Biochemist: The target is a CopG family ribbon-helix-helix protein from Pseudomonadota, and the binder is a 92-residue minibinder.

Target sequence: MSTTTIRIEEALKARIAAAAERVGKSSHAFILDALSDTVERVEMDEELHRLADERWAALMQTGESVSWTDAKAYLLARAAGKKPRRPSARKPVR

Starting binder: SLLDLVKRLAKLIEEALNDKKFQDAARKAILEGTKETIKEFKSLAVDLGKKLVEEIKKVIPDPEIIKEMIPFLKEIIFNVAYDQQKKELKNQ

The predicted pose of the binder on its target:
């Protein structure tokens, strides 16, 4: 474990303490949770954009896709505890 | 339940597929293929992805499971949006 020291303006520090108390946390736990949540949000946003680039590139390379009808049926069957075959991407039907 | 979650995710996906702004962005990205049209569509797909993740978190709080689901959901979003617009373009 390492330590990082951050200067916090007194007004913000008081707001942190008050907010932490309202949710039943120490100021320390409140700060750590907020930082973790922010980092996770930034990382998720980056991952979603990376996946968007990847998916777009794949679609442009192949021209193959899955219909919503097939995708929905697959998701619902999986949620019902079944083991359906994953739908295959194919060129959209004319 | 997991079934209720999937039904809510499906509803969000269907709302996007029926949304004119989402449809127009997908169509423009396919037809024009410019950096700007592609960026606009990707941004809308990312926004949908964030909504789906927020729904998943309500039922499955485990971040490791969420991380494994995201690539799958992203694949579905792009595949089905592309499929819909290519079919519509061929019918015109």

How does the starting design sit?

Structural biologist: Binder helix 1 lies against target Trp68, Leu75, Leu76 and Ala79. Helices 2 and 3 meet target Trp56, with helix 3 continuing toward Leu48 and Asp45. Helix 4 runs from target Met44 to the loops around Ser65 and Pro92. All these structures are modelled, so every effect on binding is a prediction, not a measurement. Each mutant is compared with the parent, the best design so far.

Biochemist: What does Asp83Ser do in binder helix 4?

Structural biologist: It is predicted to be severely damaging. Aspartate hydrogen-bonds to target Ser65 and rests against Val66 and Ser67, whereas the mutant cannot be placed reliably. Serine may be too short, or lack the charge, to hold this loop.

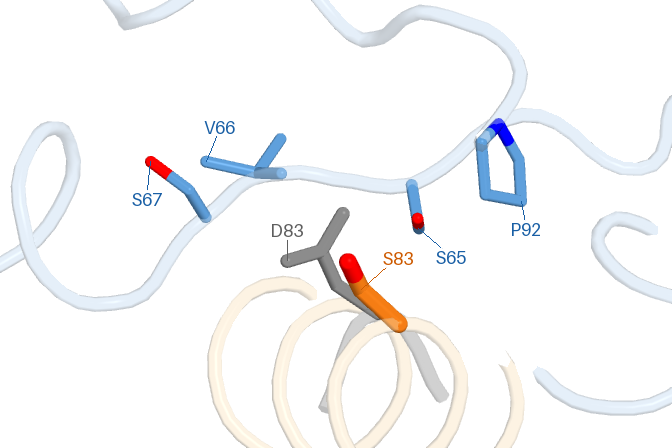
Binder Asp83Ser beside target Ser65, Val66 and Ser67, with the old side chain gray, the new one orange and target residues blue. In every panel, a dashed line is a polar contact in that particular model; the description keeps to bonds found in a majority of the models.

Biochemist: And its neighbour, Tyr82Val?

Structural biologist: The modelled interaction gets weaker. Tyrosine spans target Leu59, Met60, Gly63, Ser65 and Pro92. No dependable arrangement emerges with valine, which probably cannot cover such a broad surface.

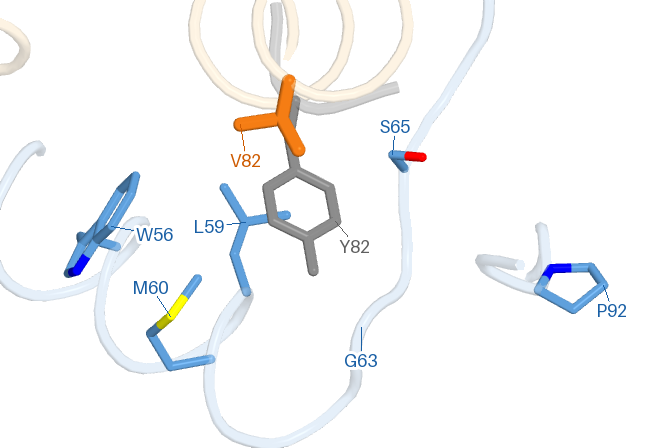
Binder Tyr82Val with target Leu59, Met60, Gly63, Ser65 and Pro92.

Biochemist: What about Val80Ala in the same helix?

Structural biologist: It is predicted to be tolerated, with no real change, so the parent stays. Alanine still touches target Trp68, and binder Ile76 picks up target Ala71, perhaps offsetting packing lost elsewhere.

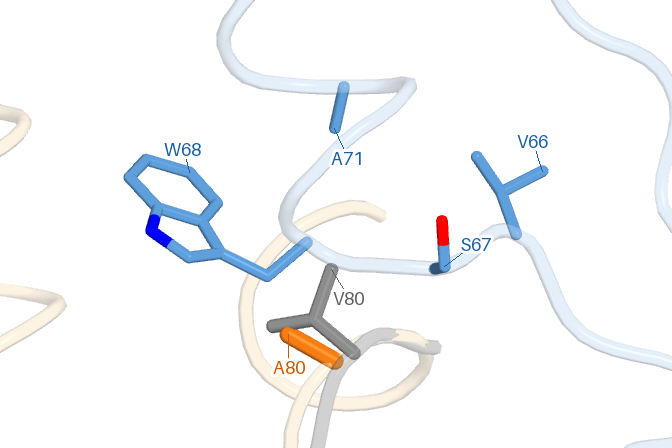
Binder Val80Ala near target Trp68 and Ala71.

Biochemist: How does Glu14Leu fare in helix 1?

Structural biologist: It underperforms badly in silico. Glutamate lies against target Trp68, hydrogen-bonds to it and forms a salt bridge with target Lys72. Leucine can supply neither polar interaction, which may be why the mutant has no convincing placement.

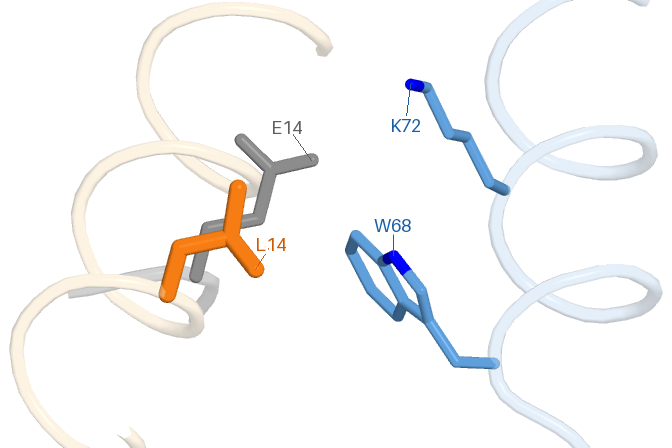
Binder Glu14Leu beside target Trp68 and Lys72.

Biochemist: Back in helix 4, what comes of Asn79His?

Structural biologist: The modelled interaction is about as strong as before, and the mutation is not kept. Histidine preserves asparagine's packing against target Ser65 and Val66 and its hydrogen bond to the Val66 backbone, while also reaching target Leu59. It seems to fill the same polar role.

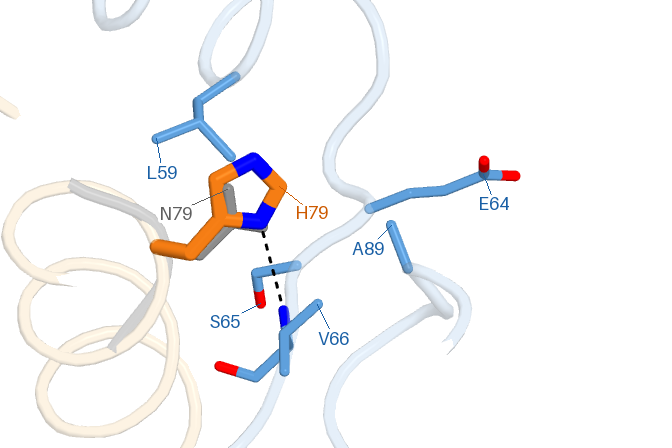
Binder Asn79His with target Leu59, Ser65 and Val66.

Biochemist: And Phe72Glu, earlier in that helix?

Structural biologist: This mutant outperforms the parent in silico and takes its place. Phenylalanine lies against target Tyr74, Leu75 and Arg86, and glutamate trades that packing for a salt bridge to Arg86. A negative charge apparently suits this arginine-bearing patch. Elsewhere, binder Asp83 gains target Pro92, though binder Lys87 approaches the like charge of target Arg90.

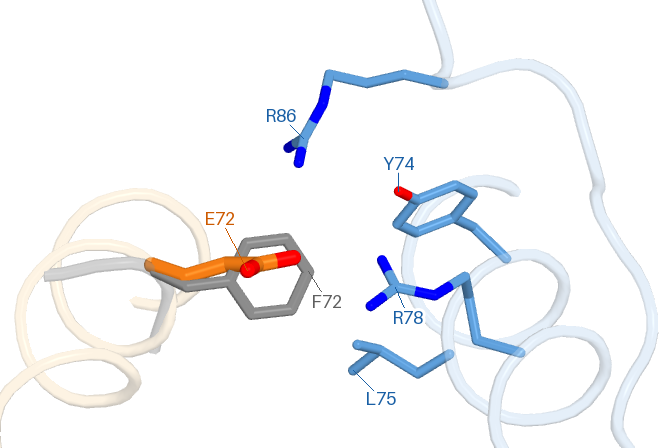
Binder Phe72Glu among target Tyr74, Leu75, Arg78 and Arg86.

Biochemist: With binder Glu72 in place, what does Ala29Val do in helix 2?

Structural biologist: The modelled interaction gets much weaker. Both side chains touch target Trp56, but binder Lys42, Pro71 and Glu75 lose their packing against target Trp56, Leu51 and Arg55, respectively. Although binder Tyr82 gains Trp56, I suspect that the branched valine crowds a tight spot and shifts the helices.

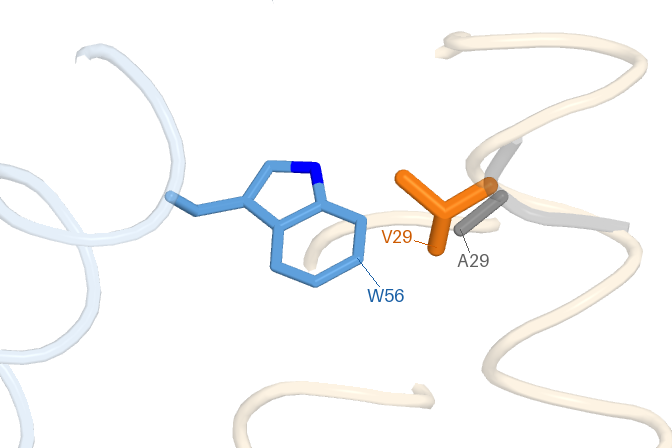
Binder Ala29Val next to target Trp56.

Biochemist: What about Val46Gln in helix 3?

Structural biologist: It is predicted to be damaging. Valine sits against target Leu48 and His49, while glutamine only grazes target Asp45. The salt bridge from binder Lys50 to that aspartate also disappears. A compact nonpolar side chain seems to fit here better than a flexible polar one.

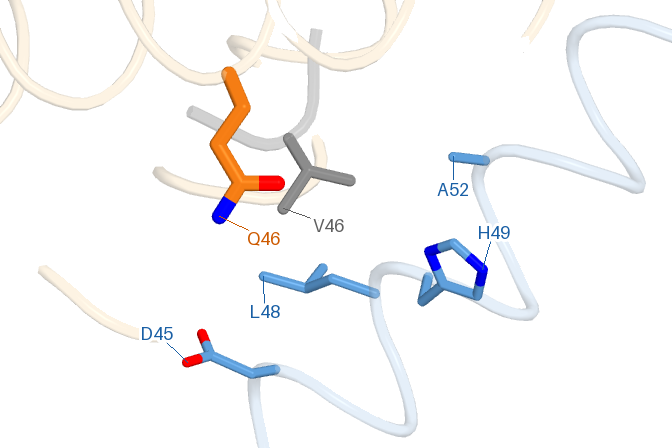
Binder Val46Gln with target Asp45, Leu48 and His49.

Biochemist: Suppose Glu14Arg in helix 1 comes with Glu75Pro in helix 4?

Structural biologist: The pair falls far short of the parent in silico, with no trustworthy docking. Arginine would put a positive charge by target Lys72, where glutamate forms a salt bridge. Proline replaces a side chain resting on target Arg55 and may distort helix 4. Either could be responsible.

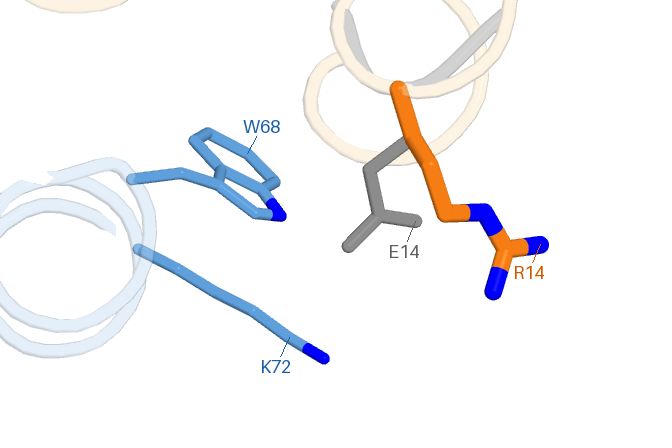
Binder Glu14Arg beside target Trp68 and Lys72.

Biochemist: How about Phe78Glu with Asn79Trp, both in helix 4?

Structural biologist: Together they are predicted to be highly damaging. Phenylalanine covers target Ala52, Arg55, Trp56 and Leu59, but glutamate merely brushes Ala52 and Arg55. Tryptophan reaches target Leu59 while giving up asparagine's loop contacts, including the backbone hydrogen bond. Losing hydrophobic cover and losing the loop are both plausible causes.

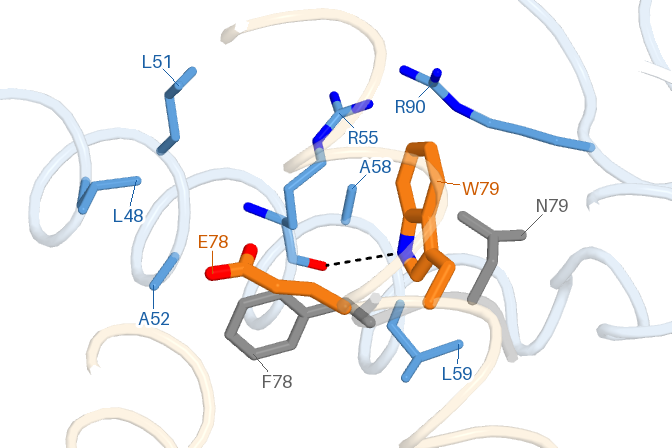
Binder Phe78Glu and Asn79Trp near target Ala52, Arg55 and Leu59.

Biochemist: And Ile13Phe in helix 1 with Pro71Met in helix 4?

Structural biologist: That combination underperforms in silico. The positions keep their respective partners, target Trp68 and Leu51, but binder Val53 and Ile70 come away from target Met44. The larger side chains may alter how the binder sits, though their effects cannot be separated.

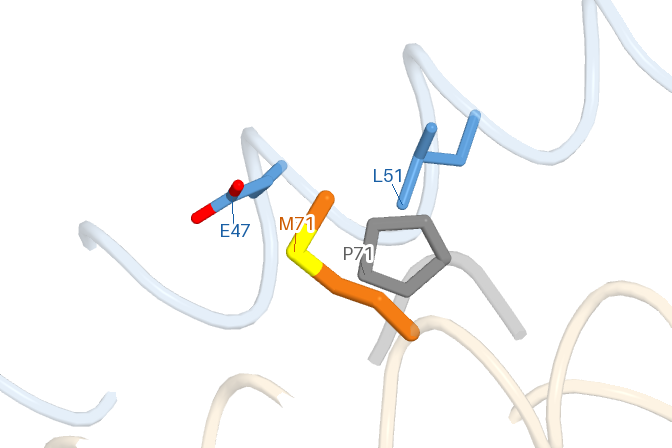
Binder Pro71Met with target Glu47 and Leu51.

Biochemist: What does Asn79Phe do by itself?

Structural biologist: It weakens the modelled interaction. Phenylalanine retains target Ser65 and Val66 and adds Ala89, but cannot hydrogen-bond to the Val66 backbone. Since histidine keeps that bond and is tolerated, the trouble is more likely lost polarity than the presence of a ring.

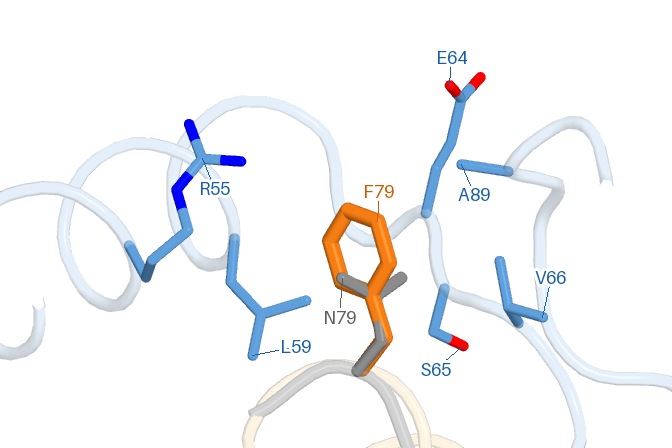
Binder Asn79Phe beside target Ser65, Val66 and Ala89.

Biochemist: What happens with Val46Ile plus Lys90Phe, near the end of helix 4?

Structural biologist: They are predicted to be tolerated without a gain, leaving the parent unchanged. Isoleucine keeps target His49 but loses Leu48. Phenylalanine exchanges lysine's hydrogen bond to the target Pro92 backbone for packing along Pro92, Val93 and Arg94, and its own backbone bonds to Arg94. Gains and losses may cancel, or both mutations may matter little.

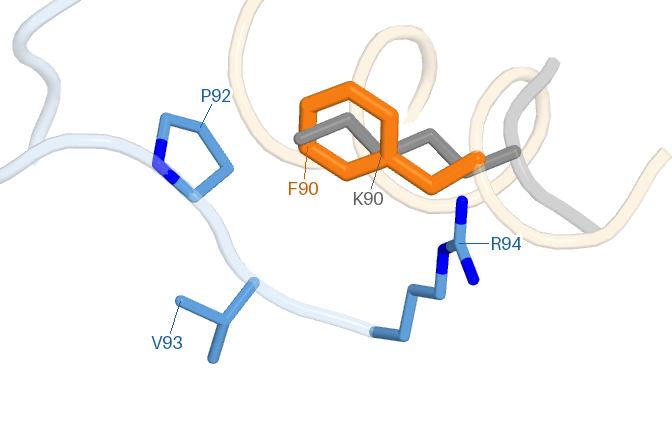
Binder Lys90Phe with target Pro92, Val93 and Arg94.

Biochemist: And Val80Phe together with Tyr82Thr?

Structural biologist: The modelled interaction becomes far weaker, and the binder's position is uncertain. Phenylalanine could crowd target Trp68, where valine and alanine both fit. Threonine, like valine at binder position 82, probably lacks tyrosine's reach from target Leu59 to Pro92.

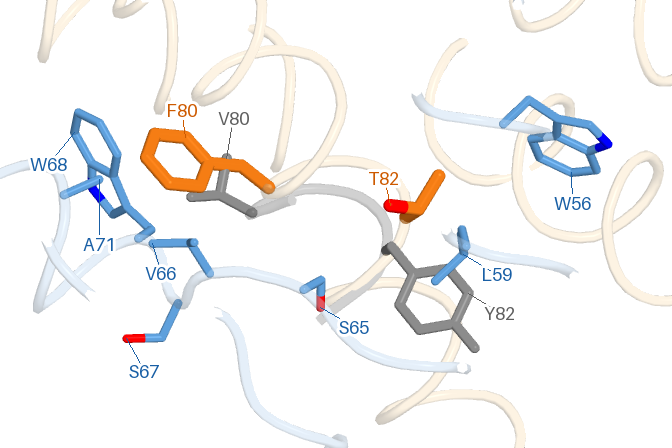
Binder Val80Phe and Tyr82Thr among target Trp56, Leu59, Ser65 and Trp68.

Biochemist: What if Glu14Leu is paired with Lys90Asp?

Structural biologist: This mutant greatly underperforms in silico and yields no reliable complex. Glu14Leu alone is already very damaging, presumably through losing the polar contacts with target Trp68 and Lys72. That leaves the effect of replacing lysine beside target Pro92 unknown.

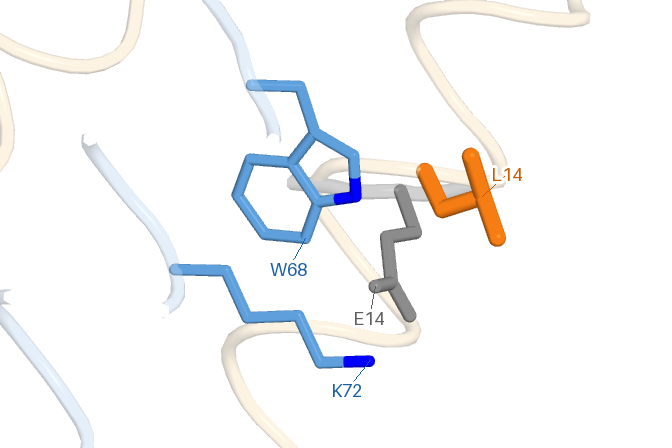
Binder Glu14Leu with target Trp68 and Lys72.

Biochemist: How does Leu17Ser fare in helix 1?

Structural biologist: It is predicted to be very damaging. Leucine helps enclose target Trp68, and with serine no clear binding arrangement is found. A small polar side chain would probably leave part of the indole ring uncovered.

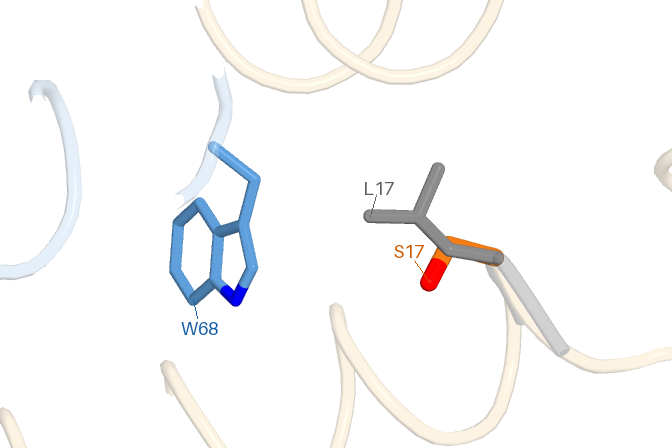
Binder Leu17Ser next to target Trp68.

Biochemist: What about Lys74Met in helix 4?

Structural biologist: The modelled interaction gets much stronger, making this the new parent. Both side chains contact target Leu48, Leu51 and Ala52. Methionine likely fills this hydrophobic patch without the cost of burying a charge. Binder Glu72 also gains a hydrogen bond to target Tyr74, and binder Leu73 meets target Leu75. Binder Asn79 loses its bond to the target Val66 backbone, so that loss can evidently be outweighed.

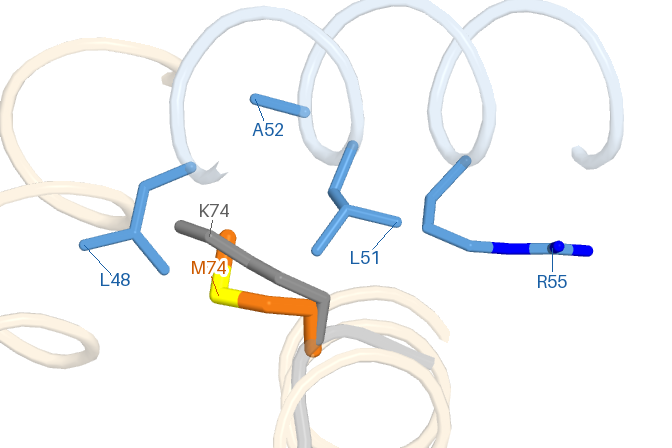
Binder Lys74Met among target Leu48, Leu51, Ala52 and Arg55.

Biochemist: And Glu75Trp with Lys90Leu, on that parent?

Structural biologist: The pair is predicted to be advantageous and is carried forward. In this parent, glutamate touches target Arg55 and forms a salt bridge with Arg86. Tryptophan gives up the bridge but spreads across target Arg55, Val66, Arg86 and Pro87. Leucine settles against target Val93, which lysine only skims, and its backbone hydrogen-bonds to target Arg94. Binder Asn79 also regains its bond to target Val66. Broader packing may explain the gain, but neither mutation can be credited alone.

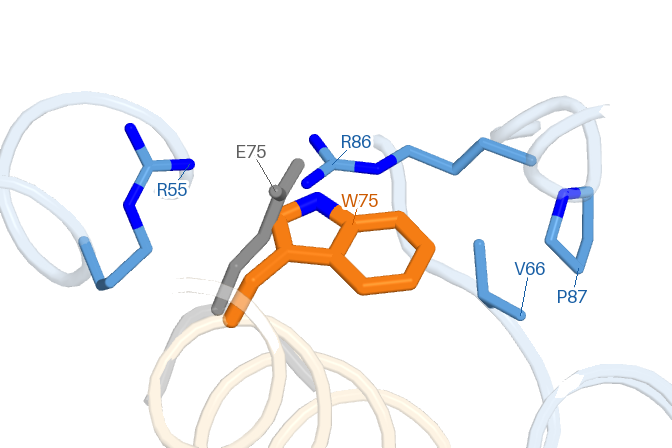
Binder Glu75Trp with target Arg55, Val66, Arg86 and Pro87.

Biochemist: Which design is best overall?

Structural biologist: The one carrying Phe72Glu, Lys74Met, Glu75Trp and Lys90Leu, all in helix 4. It far outperforms the starting design in silico, and its interface is predicted with confidence.

Final binder: SLLDLVKRLAKLIEEALNDKKFQDAARKAILEGTKETIKEFKSLAVDLGKKLVEEIKKVIPDPEIIKEMIPELMWIIFNVAYDQQKKELLNQ

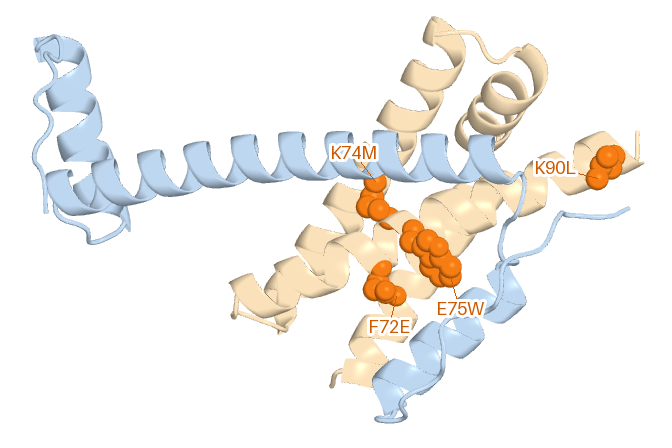
The whole final complex, with the target pale blue, the binder pale orange and side chains that differ from the start as orange spheres.

Biochemist: So what does this target want from a binder?

Structural biologist: The predictions favor snug packing around its tryptophans. At target Trp68, that means hydrophobic binder Leu17, a small residue at position 80, and Glu14, which also pairs with target Lys72. At target Trp56, they favor tiny binder Ala29 and probably aromatic Phe78, although that one is only changed in a pair. Around target Leu48, they prefer nonpolar side chains such as binder Val46 and Met74.

Along the target's loops, the favored binder residues are acidic Glu72 facing target Arg86, broad Tyr82, and hydrogen-bonding side chains, with aspartate at 83 and asparagine or histidine at 79. Binder Trp75 and Leu90 are favored as a combination.

In the binder, the predictions argue against removing the acid at 14 or 83, shrinking 17 or 82, enlarging 29, putting glutamine at 46 or phenylalanine at 79, and leaving a charge at 74 against the target's hydrophobic patch.